Side-chain replacements in a minibinder against an AraC family regulator

The binder covered a largely helical surface of an AraC family transcriptional regulator from Pseudomonadota, where a nonpolar patch lay beside a cluster of charged side chains. The binder was a 68-residue miniprotein with two helices facing this surface. All structures and binding effects described here were predictions from computer models, not measurements.

Target sequence: MTNKPSEQASRAEYARRINRVLNYIDAHLDQPLDGAHMADIANFSRFHFHRIFAAWMGETLGSYAQRRRLEKAAFRLSCGSKETVLETALATGFQSGEAFARAFKLKFGCTPSAWRSTTLERLKTQAATIGQPPGSQQSNPDQVSAISIRQTHARSANLRALVT

Starting binder sequence: SKEKKEEVLNLLDTLHVRVLLNFHKKKEEVEENVDDGEEAEEKIKKLLKEADKAMDPIFRLQHAVEKQ

Predicted complex (target, then binder):
């Protein structure tokens, strides 16, 4: 279905237009997302935009936005800022701490507070280890496991999302 | 291939960890070198914004590779 040159050129154009939407979404996750505005940014039909996005991406706009918000929240929690869990939720576009905590636990398998305390402690231990040259570094399973946050939790979809 | 997919995902995990560790290193440097608490917090907020932006392409590529 995509063997004709004109179809491949059209798909390349759609990919560029979708990428403009993704860049906008990623930069504005802390705010409500306006589908009409996003359609305008990439010159899509306002009335067809959500269907076009879902068909191209393989997931809805809402699902994409929620996944990205949870990923950014997990990253911010790992950064050990002075933000409370509630402040992180609001900063990444959630309407309440309860909605955030529920979605976070469903995706990551643990509470936001547990994520913050566990991840930050392991990363501080890892910082002392990673600073060594690779050729002289001894593979310590405990220290390597902390660096491989993804491996520690990656066998569930929640743990994979932890690193993503 | 399945093996190359896993190699790419492991590389992306390593990049993710390196972004986090670089952030914490820079944060500690600000805390050690900037006496004014408000100035330090403002600098750390800028560092967080930069690190968060650097993660966007990593998360996108990781998701794209996982779907293959």
């Amino acid at each position: 279905m995509t063997n004709k040159p004109s179809e491949q050129a059209s798909r390349a154009e759609y990919a560029r237009r979708i990428n403009r939407v993704l860049n906008y979404i990623d930069a504005h996750l802390d705010q409500p997302l306006d589908g009409a505005h996003m359609a305008d940014i990439a010159n899509f039909s306002r009335f067809h935009f959500h269907r076009i996005f879902a068909a191209w991406m393989g997931e809805t706009l809402g699902s994409y936005a929620q996944r990205r918000r949870l990923e950014k929240a997990a990253f911010r929690l790992s950064c050990g800022s002075k933000e409370t869990v509630l402040e992180t939720a609001l900063a990444t576009g959630f309407q309440s701490g309860e909605a955030f905590a529920r979605a976070f636990k469903l995706k990551f398998g643990c509470t936001p507070s547990a994520w913050r305390s566990t991840t930050l402690e392991r990363l501080k231990t890892q910082a002392a280890t990673i600073g060594q040259p690779p050729g002289s570094q001894q593979s310590n399973p405990d220290q390597v496991s902390a660096i491989s946050i993804r491996q520690t939790h990656a066998r569930s979809a929640n743990l994979r999302a932890l690193v993503t | 291939s399945k093996e190359k997919k896993e190699e790419v995902l492991n590389l992306l995990d390593t990049l993710h960890v390196r972004v986090l560790l670089n952030f914490h290193k820079k944060k500690e440097e600000v805390e050690e070198n900037v006496d004014d608490g408000e100035e330090a917090e403002e600098k750390i907020k800028k560092l967080l914004k930069e690190a968060d932006k650097a993660m966007d392409p990593i998360f996108r590529l990781q998701h794209a590779v996982e779907k293959q």

At the start, the binder's first helix lay against target F75, S78, C79 and L123. Its second helix also touched F75 and C79, then ran on to the target's charged K72, R68 and D26. Each round altered the baseline, meaning the best design so far, and was judged against it.

1. V17L ranked better than the starting design. Valine at this first-helix position had made no steady contact, whereas leucine packed against target Q126, probably because it reaches one carbon farther. The binder also shifted, and its R60 gained a hydrogen bond to target Y64, so the benefit may not have been purely local. L17 entered the baseline.

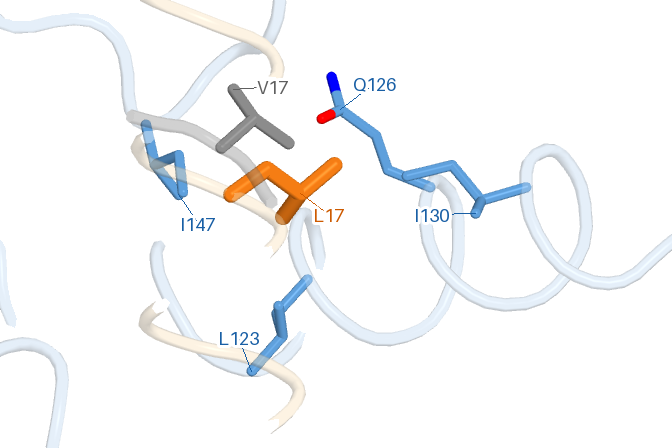
V17L beside target L123, Q126, I130 and I147, with the old side chain in gray, the new one in orange and target residues in blue. Only one of the repeated predictions is pictured each time, with dashes for its possible hydrogen bonds; the discussion ignores those that don't recur across predictions.

2. L48M+F59Y scored about level with the baseline. In the second helix, methionine extended position 48's contact from target C79 to R76 and S81. Tyrosine retained the phenylalanine's packing on target R68 and E71 and added a hydrogen bond to the E71 backbone. The binder moved and lost the bond from R60 to target Y64, which may have offset these additions. Neither replacement was kept.

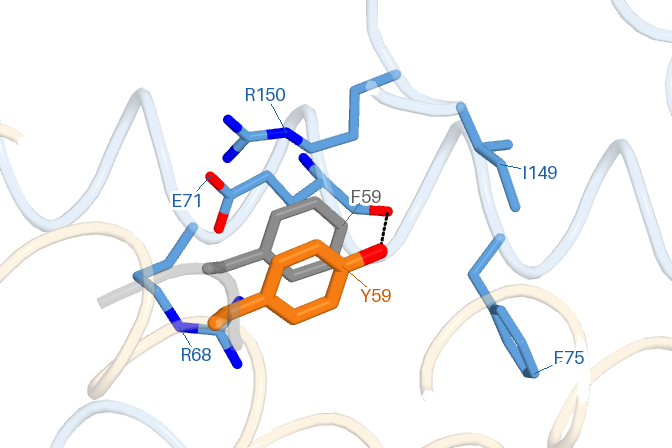
F59Y with target R68, E71 and F75.

3. L9M+F23Y was predicted to bind more weakly. Both sites lay in the first helix. L9 had rested against target R150, while methionine only grazed R160; tyrosine at 23 touched target C79 just as phenylalanine had. The visible loss was therefore at position 9, although the pairing left a cost from the tyrosine hydroxyl possible. The baseline stood.

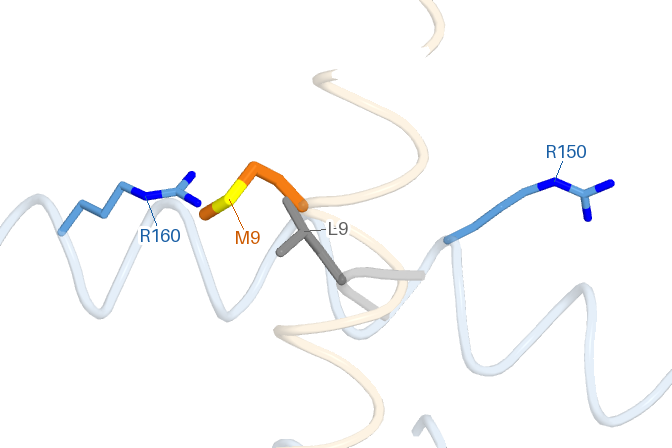
L9M with target R150 and R160.

4. E6Q+L17N left the ranking essentially unchanged and was not adopted. Binder position 6 had no steady contact with either side chain. Asparagine at 17 only brushed target Q126 and I147, and in the shifted pose binder D56 no longer pressed on the like-charged target D26. That relief may have compensated, or leucine's packing on Q126 may have mattered less than round 1 suggested.

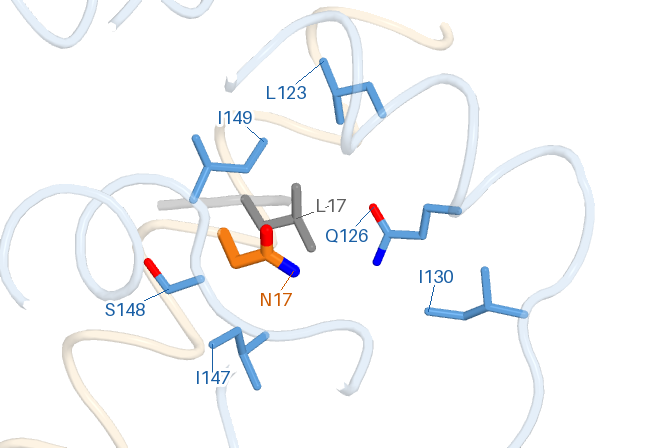
L17N near target L123, Q126, I130 and I147.

5. For L20I+F59M, the predicted effect was negative. Isoleucine, which branches closer to the backbone than leucine, kept target F75 and L123 but lost S78. Methionine at 59 kept target E71 but lacked the ring's contact with R68. As the binder moved, its L21 also left target L123. Thinner packing on both helices plausibly explained the decline, and the pair was discarded.

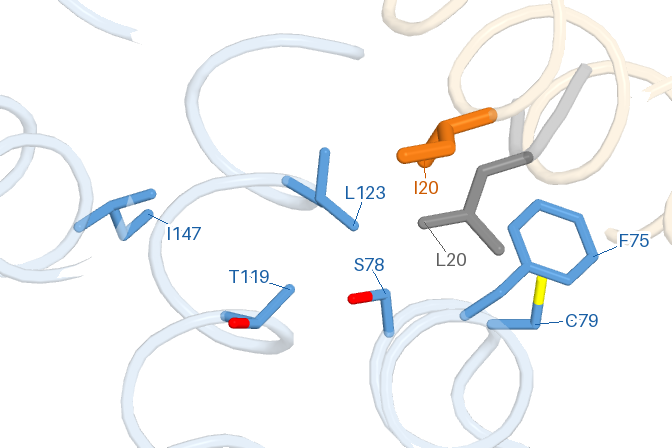
L20I among target F75, S78, C79 and L123.

6. E41N made no appreciable difference to predicted binding. This second-helix glutamate had formed a salt bridge with target K82 in the starting design, but had no steady partner in the baseline. Asparagine made only glancing contact with K82, so there seemed to have been little to lose by removing the charge. E41 remained.

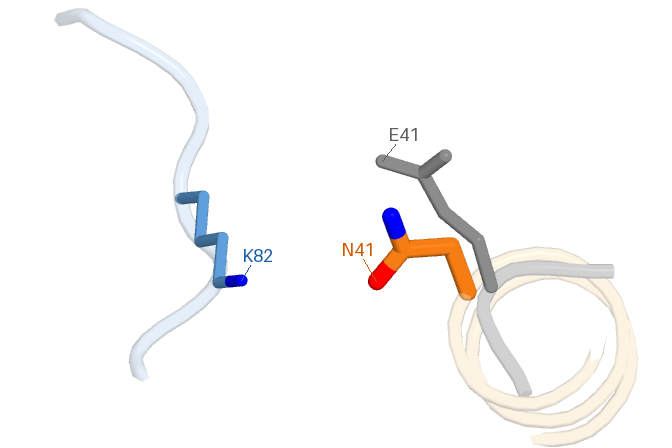
E41N and target K82.

7. L9E scored far below the baseline. Leucine had packed against target R150, and glutamate, although opposite in charge to arginine, found no steady contact. The pose changed, with binder L48 gaining target R76 and binder R60 losing its bond to target Y64. This single replacement suggested that leucine's nonpolar bulk helped to seat the binder, though the contacts hardly explained so large a fall. L9 was retained.

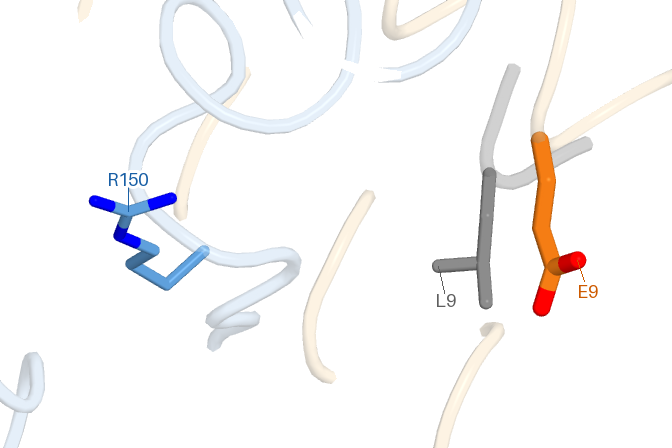
L9E and target R150.

8. L20A+F59H ranked about the same as the baseline. Alanine gave up target F75, S78 and L123 and touched C79 instead. Histidine preserved the ring's packing on target R68 and E71 and added a hydrogen bond to R68. The binder resettled: its H16 engaged target F75 and S78 and its F23 reached S81, while its H24 lost S78 and C79 and its L48 lost C79. Gains and losses apparently balanced, and neither replacement was carried forward.

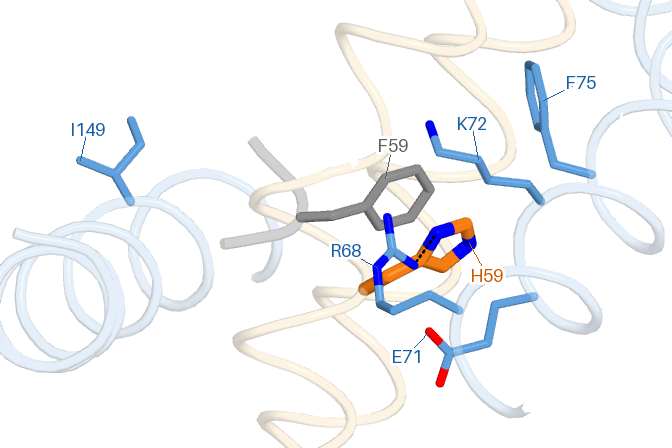
F59H with target R68, E71, K72 and F75.

9. D52E+Q62R was expected to be a stronger binder. In the second helix, the longer glutamate still packed on target K72 and F75, but also reached R76 and moved its salt bridge there from K72. Arginine at 62 had no steady contact, whereas glutamine had touched target I149. In the new pose binder H16 gained target F75, while contacts with target L123 and Y64 were lost. The acid's added reach was the likelier source of the gain, though it was not tested alone. Both replacements joined the baseline.

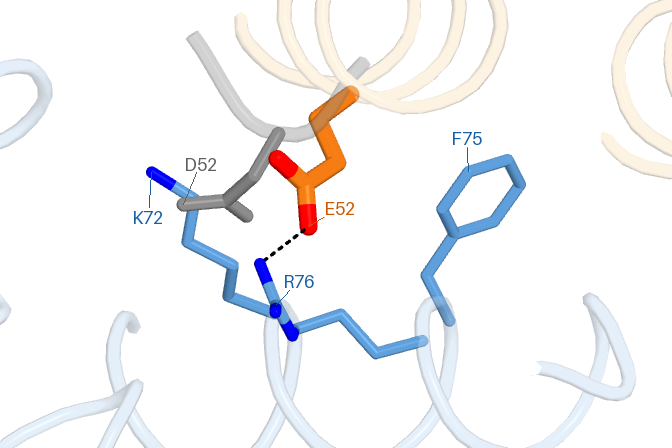
D52E with target K72, F75 and R76.

10. R18K+F23I+D35G was predicted to bind more tightly. Isoleucine at 23 kept target C79 and added F75, suggesting that a compact aliphatic side chain suited this patch. Position 18 remained marginal, grazing target V163 instead of I149, and loop position 35 had no steady contact before or after. With the shift, binder L17 packed on target Q126 and I130 and binder K27 hydrogen-bonded to the target's C79 backbone, although binder L20 left C79. The credit could not be divided, and all three were carried forward.

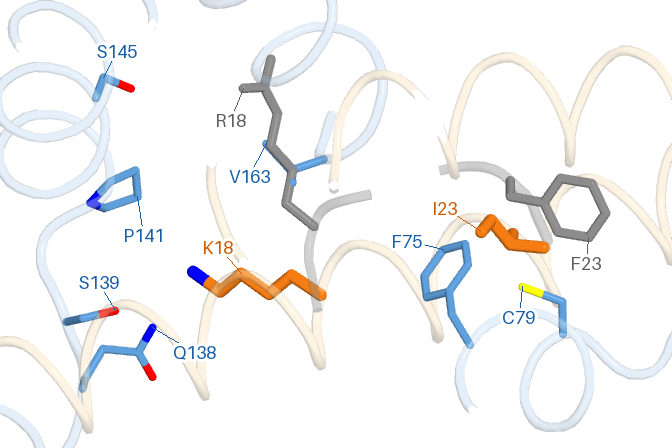
R18K and F23I with target residues including F75, C79 and V163.

11. I58M had a neutral predicted effect. Isoleucine in the second helix had packed on target L159, while the more flexible methionine held no steady contact. The salt bridge between binder E41 and target K82, present again in this baseline, also disappeared. Neither interaction seemed essential, and I58 stayed.

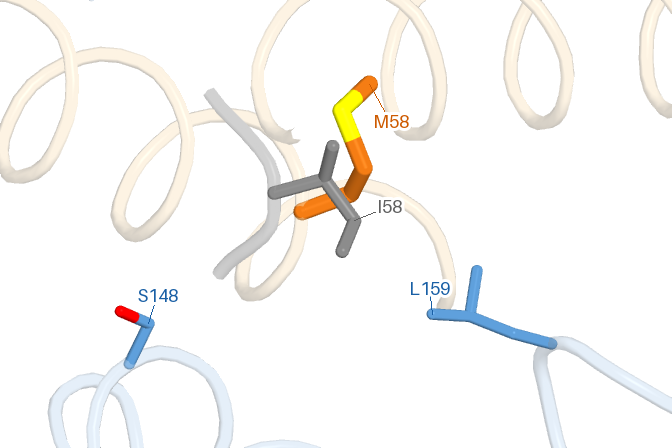
I58M with target S148 and L159.

12. K27G+E52F+D56S ranked far worse and was dropped. Glycine lost the lysine's hydrogen bonds to the target backbone at C79 and G80. Phenylalanine at 52 packed on target L29, K72 and F75 but could not replace the salt bridge to R76. Serine at 56 traded salt bridges with target R68 and K72 for a hydrogen bond to R68. Stripping polar anchors from both helices probably caused the fall, though their individual shares were unknown.

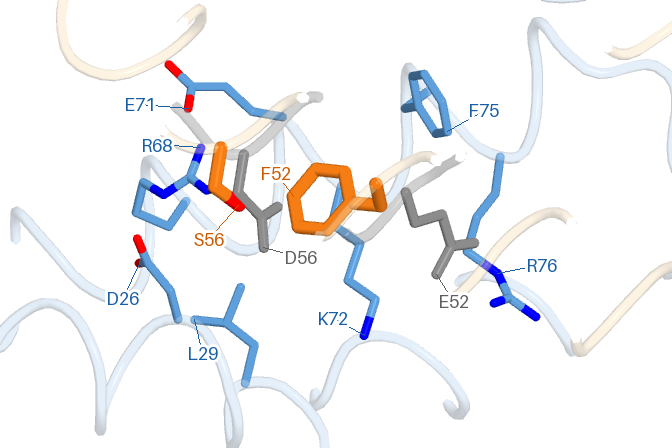
E52F and D56S with target D26, L29, R68, K72, F75 and R76.

13. L12I+D56E was expected to be a weaker binder. Position 12, in the first helix, lost only a faint touch on target V144. Glutamate at 56 remained close to the like-charged target D26 but lost the aspartate's salt bridges to R68 and K72, so it seemed to keep the repulsion without the compensation. Contacts with target I130, K82 and Y64 were also lost elsewhere. The baseline was unchanged.

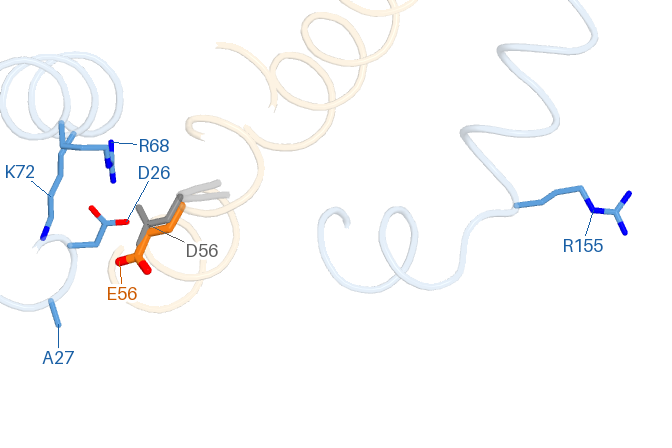
D56E with target D26, R68, K72 and R155.

14. G37D scored on a par with the baseline and was not kept. Neither residue at this binder loop position made steady contact with the target. Binder D36 and E41 both lost their salt bridges to target K82 without evident cost, as might be expected of exposed charge pairs at the rim of an interface.

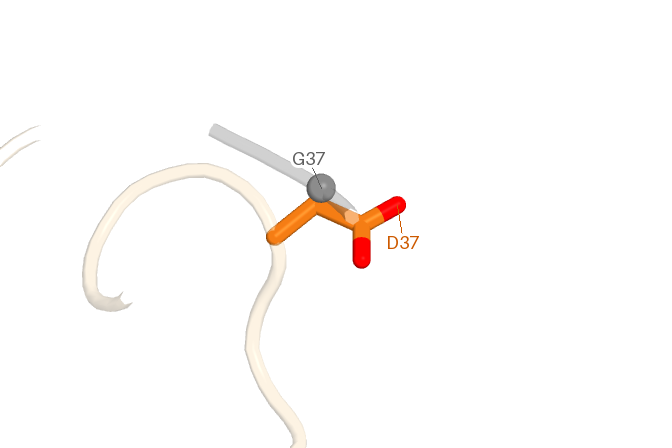
G37D, with no target residue near enough to be drawn.

15. With L12I+H16I+D56E, the design ranked worse. I12 merely grazed target H153, and E56 again stayed near target D26 without bridging to R68 or K72. Isoleucine at 16 lost the histidine's packing on target F75. In the altered pose binder V19 also left F75, and binder L21 took over target I130 from T14 and L17. Since the other two replacements had already scored lower together, the effect of H16I remained unclear. None was retained.

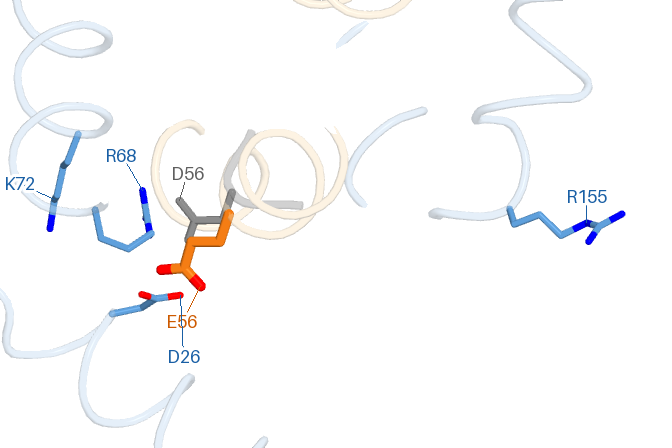
D56E beside target D26, R68 and K72.

16. For V19M+I23Y, no clear change in binding was predicted. Both first-helix positions lost target F75: methionine had no steady contact, and tyrosine touched only C79. The binder shifted, regaining the hydrogen bond from R60 to target Y64 while losing contacts with target I130, K82 and the C79 backbone. The contacts did not readily explain why these losses were tolerated. V19 and I23 stayed.

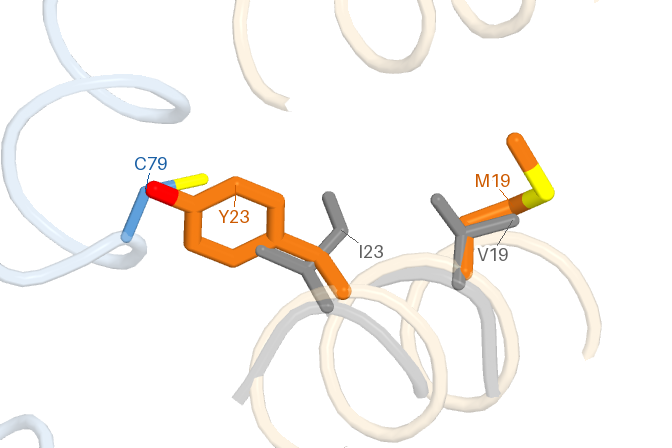
I23Y and V19M near target C79, with the old binder laid onto the new pose.

17. L17M+I23W+R60W had a strongly negative predicted effect. Methionine kept target L123 and Q126 and exchanged I130 for R122. Tryptophan at 23 packed on target C79 and bonded to its backbone, but lost F75, as did binder H16 and V19. In the second helix, R60 had packed on target L22 and Y64, hydrogen-bonded to N23 and formed a salt bridge with D26. Tryptophan abandoned this network for target I149, T152 and L159. That loss was a plausible main cause, though not an isolated one, and the set was rejected.

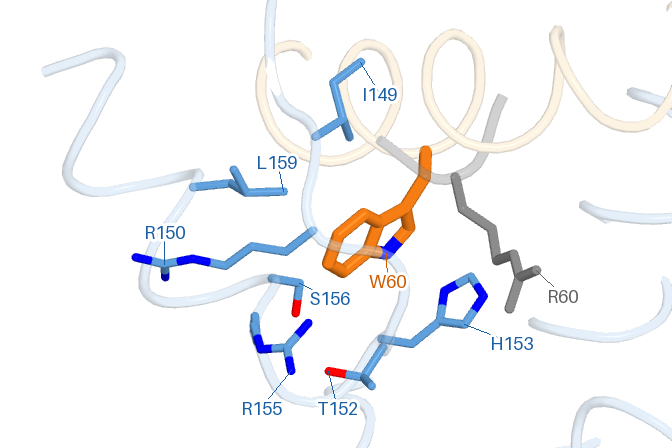
R60W with target residues including I149, T152, R155 and L159.

18. L11M+H24Q+A54M scored below the baseline. The methionines made no steady contacts, whereas L11 had packed on target V144 and A54 had skimmed N158, L159 and L162. Glutamine at 24 hydrogen-bonded to the target backbone at C79 rather than S78 and lost the histidine ring's packing on C79. The first helix also loosened its hold on target L123 and I130, which may have added to the cost. These replacements were set aside.

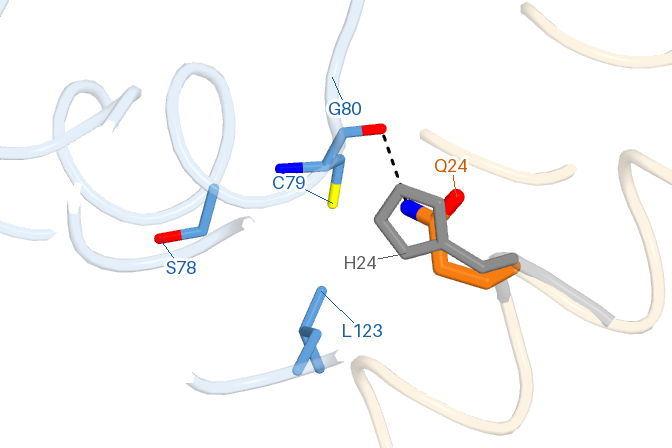
H24Q with target S78, C79, G80 and L123, the old binder laid onto the new pose.

The best design overall was the one from round 10, carrying V17L+R18K+F23I+D35G+D52E+Q62R. It ranked far better than the start, and its interface was predicted with confidence.

Final binder sequence: SKEKKEEVLNLLDTLHLKVLLNIHKKKEEVEENVGDGEEAEEKIKKLLKEAEKAMDPIFRLRHAVEKQ

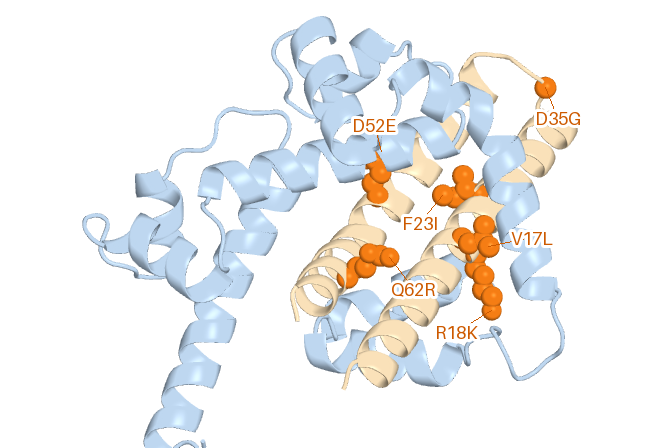
The final complex, with the target in pale blue, the binder in pale orange and side chains that differ from the start as orange spheres.

Taken together, the predictions favored nonpolar cover over target F75, C79 and L123, supplied chiefly by binder L20, I23, L48 and M55, with L17 reaching toward target Q126 and I130. Around this patch, they favored H24 and K27 as hydrogen-bond partners for the target backbone from S78 to G80, and a ring at binder position 59 against target R68 and E71. On the charged side, the preferred arrangement was glutamate at 52 for target R76, the shorter aspartate at 56 for R68 and K72, and arginine at 60 for N23 and D26. Most of these preferences were inferred from combined replacements.

The clearest change to avoid was glutamate in place of binder L9, even though that leucine had no steady contact in the final model. Designs that lengthened D56, removed the charges at 27, 52 and 56 together, or included tryptophans at 23 and 60 also ranked worse. Salt bridges to target K82 appeared dispensable, and added bulk or hydrogen bonds did not reliably improve predicted binding.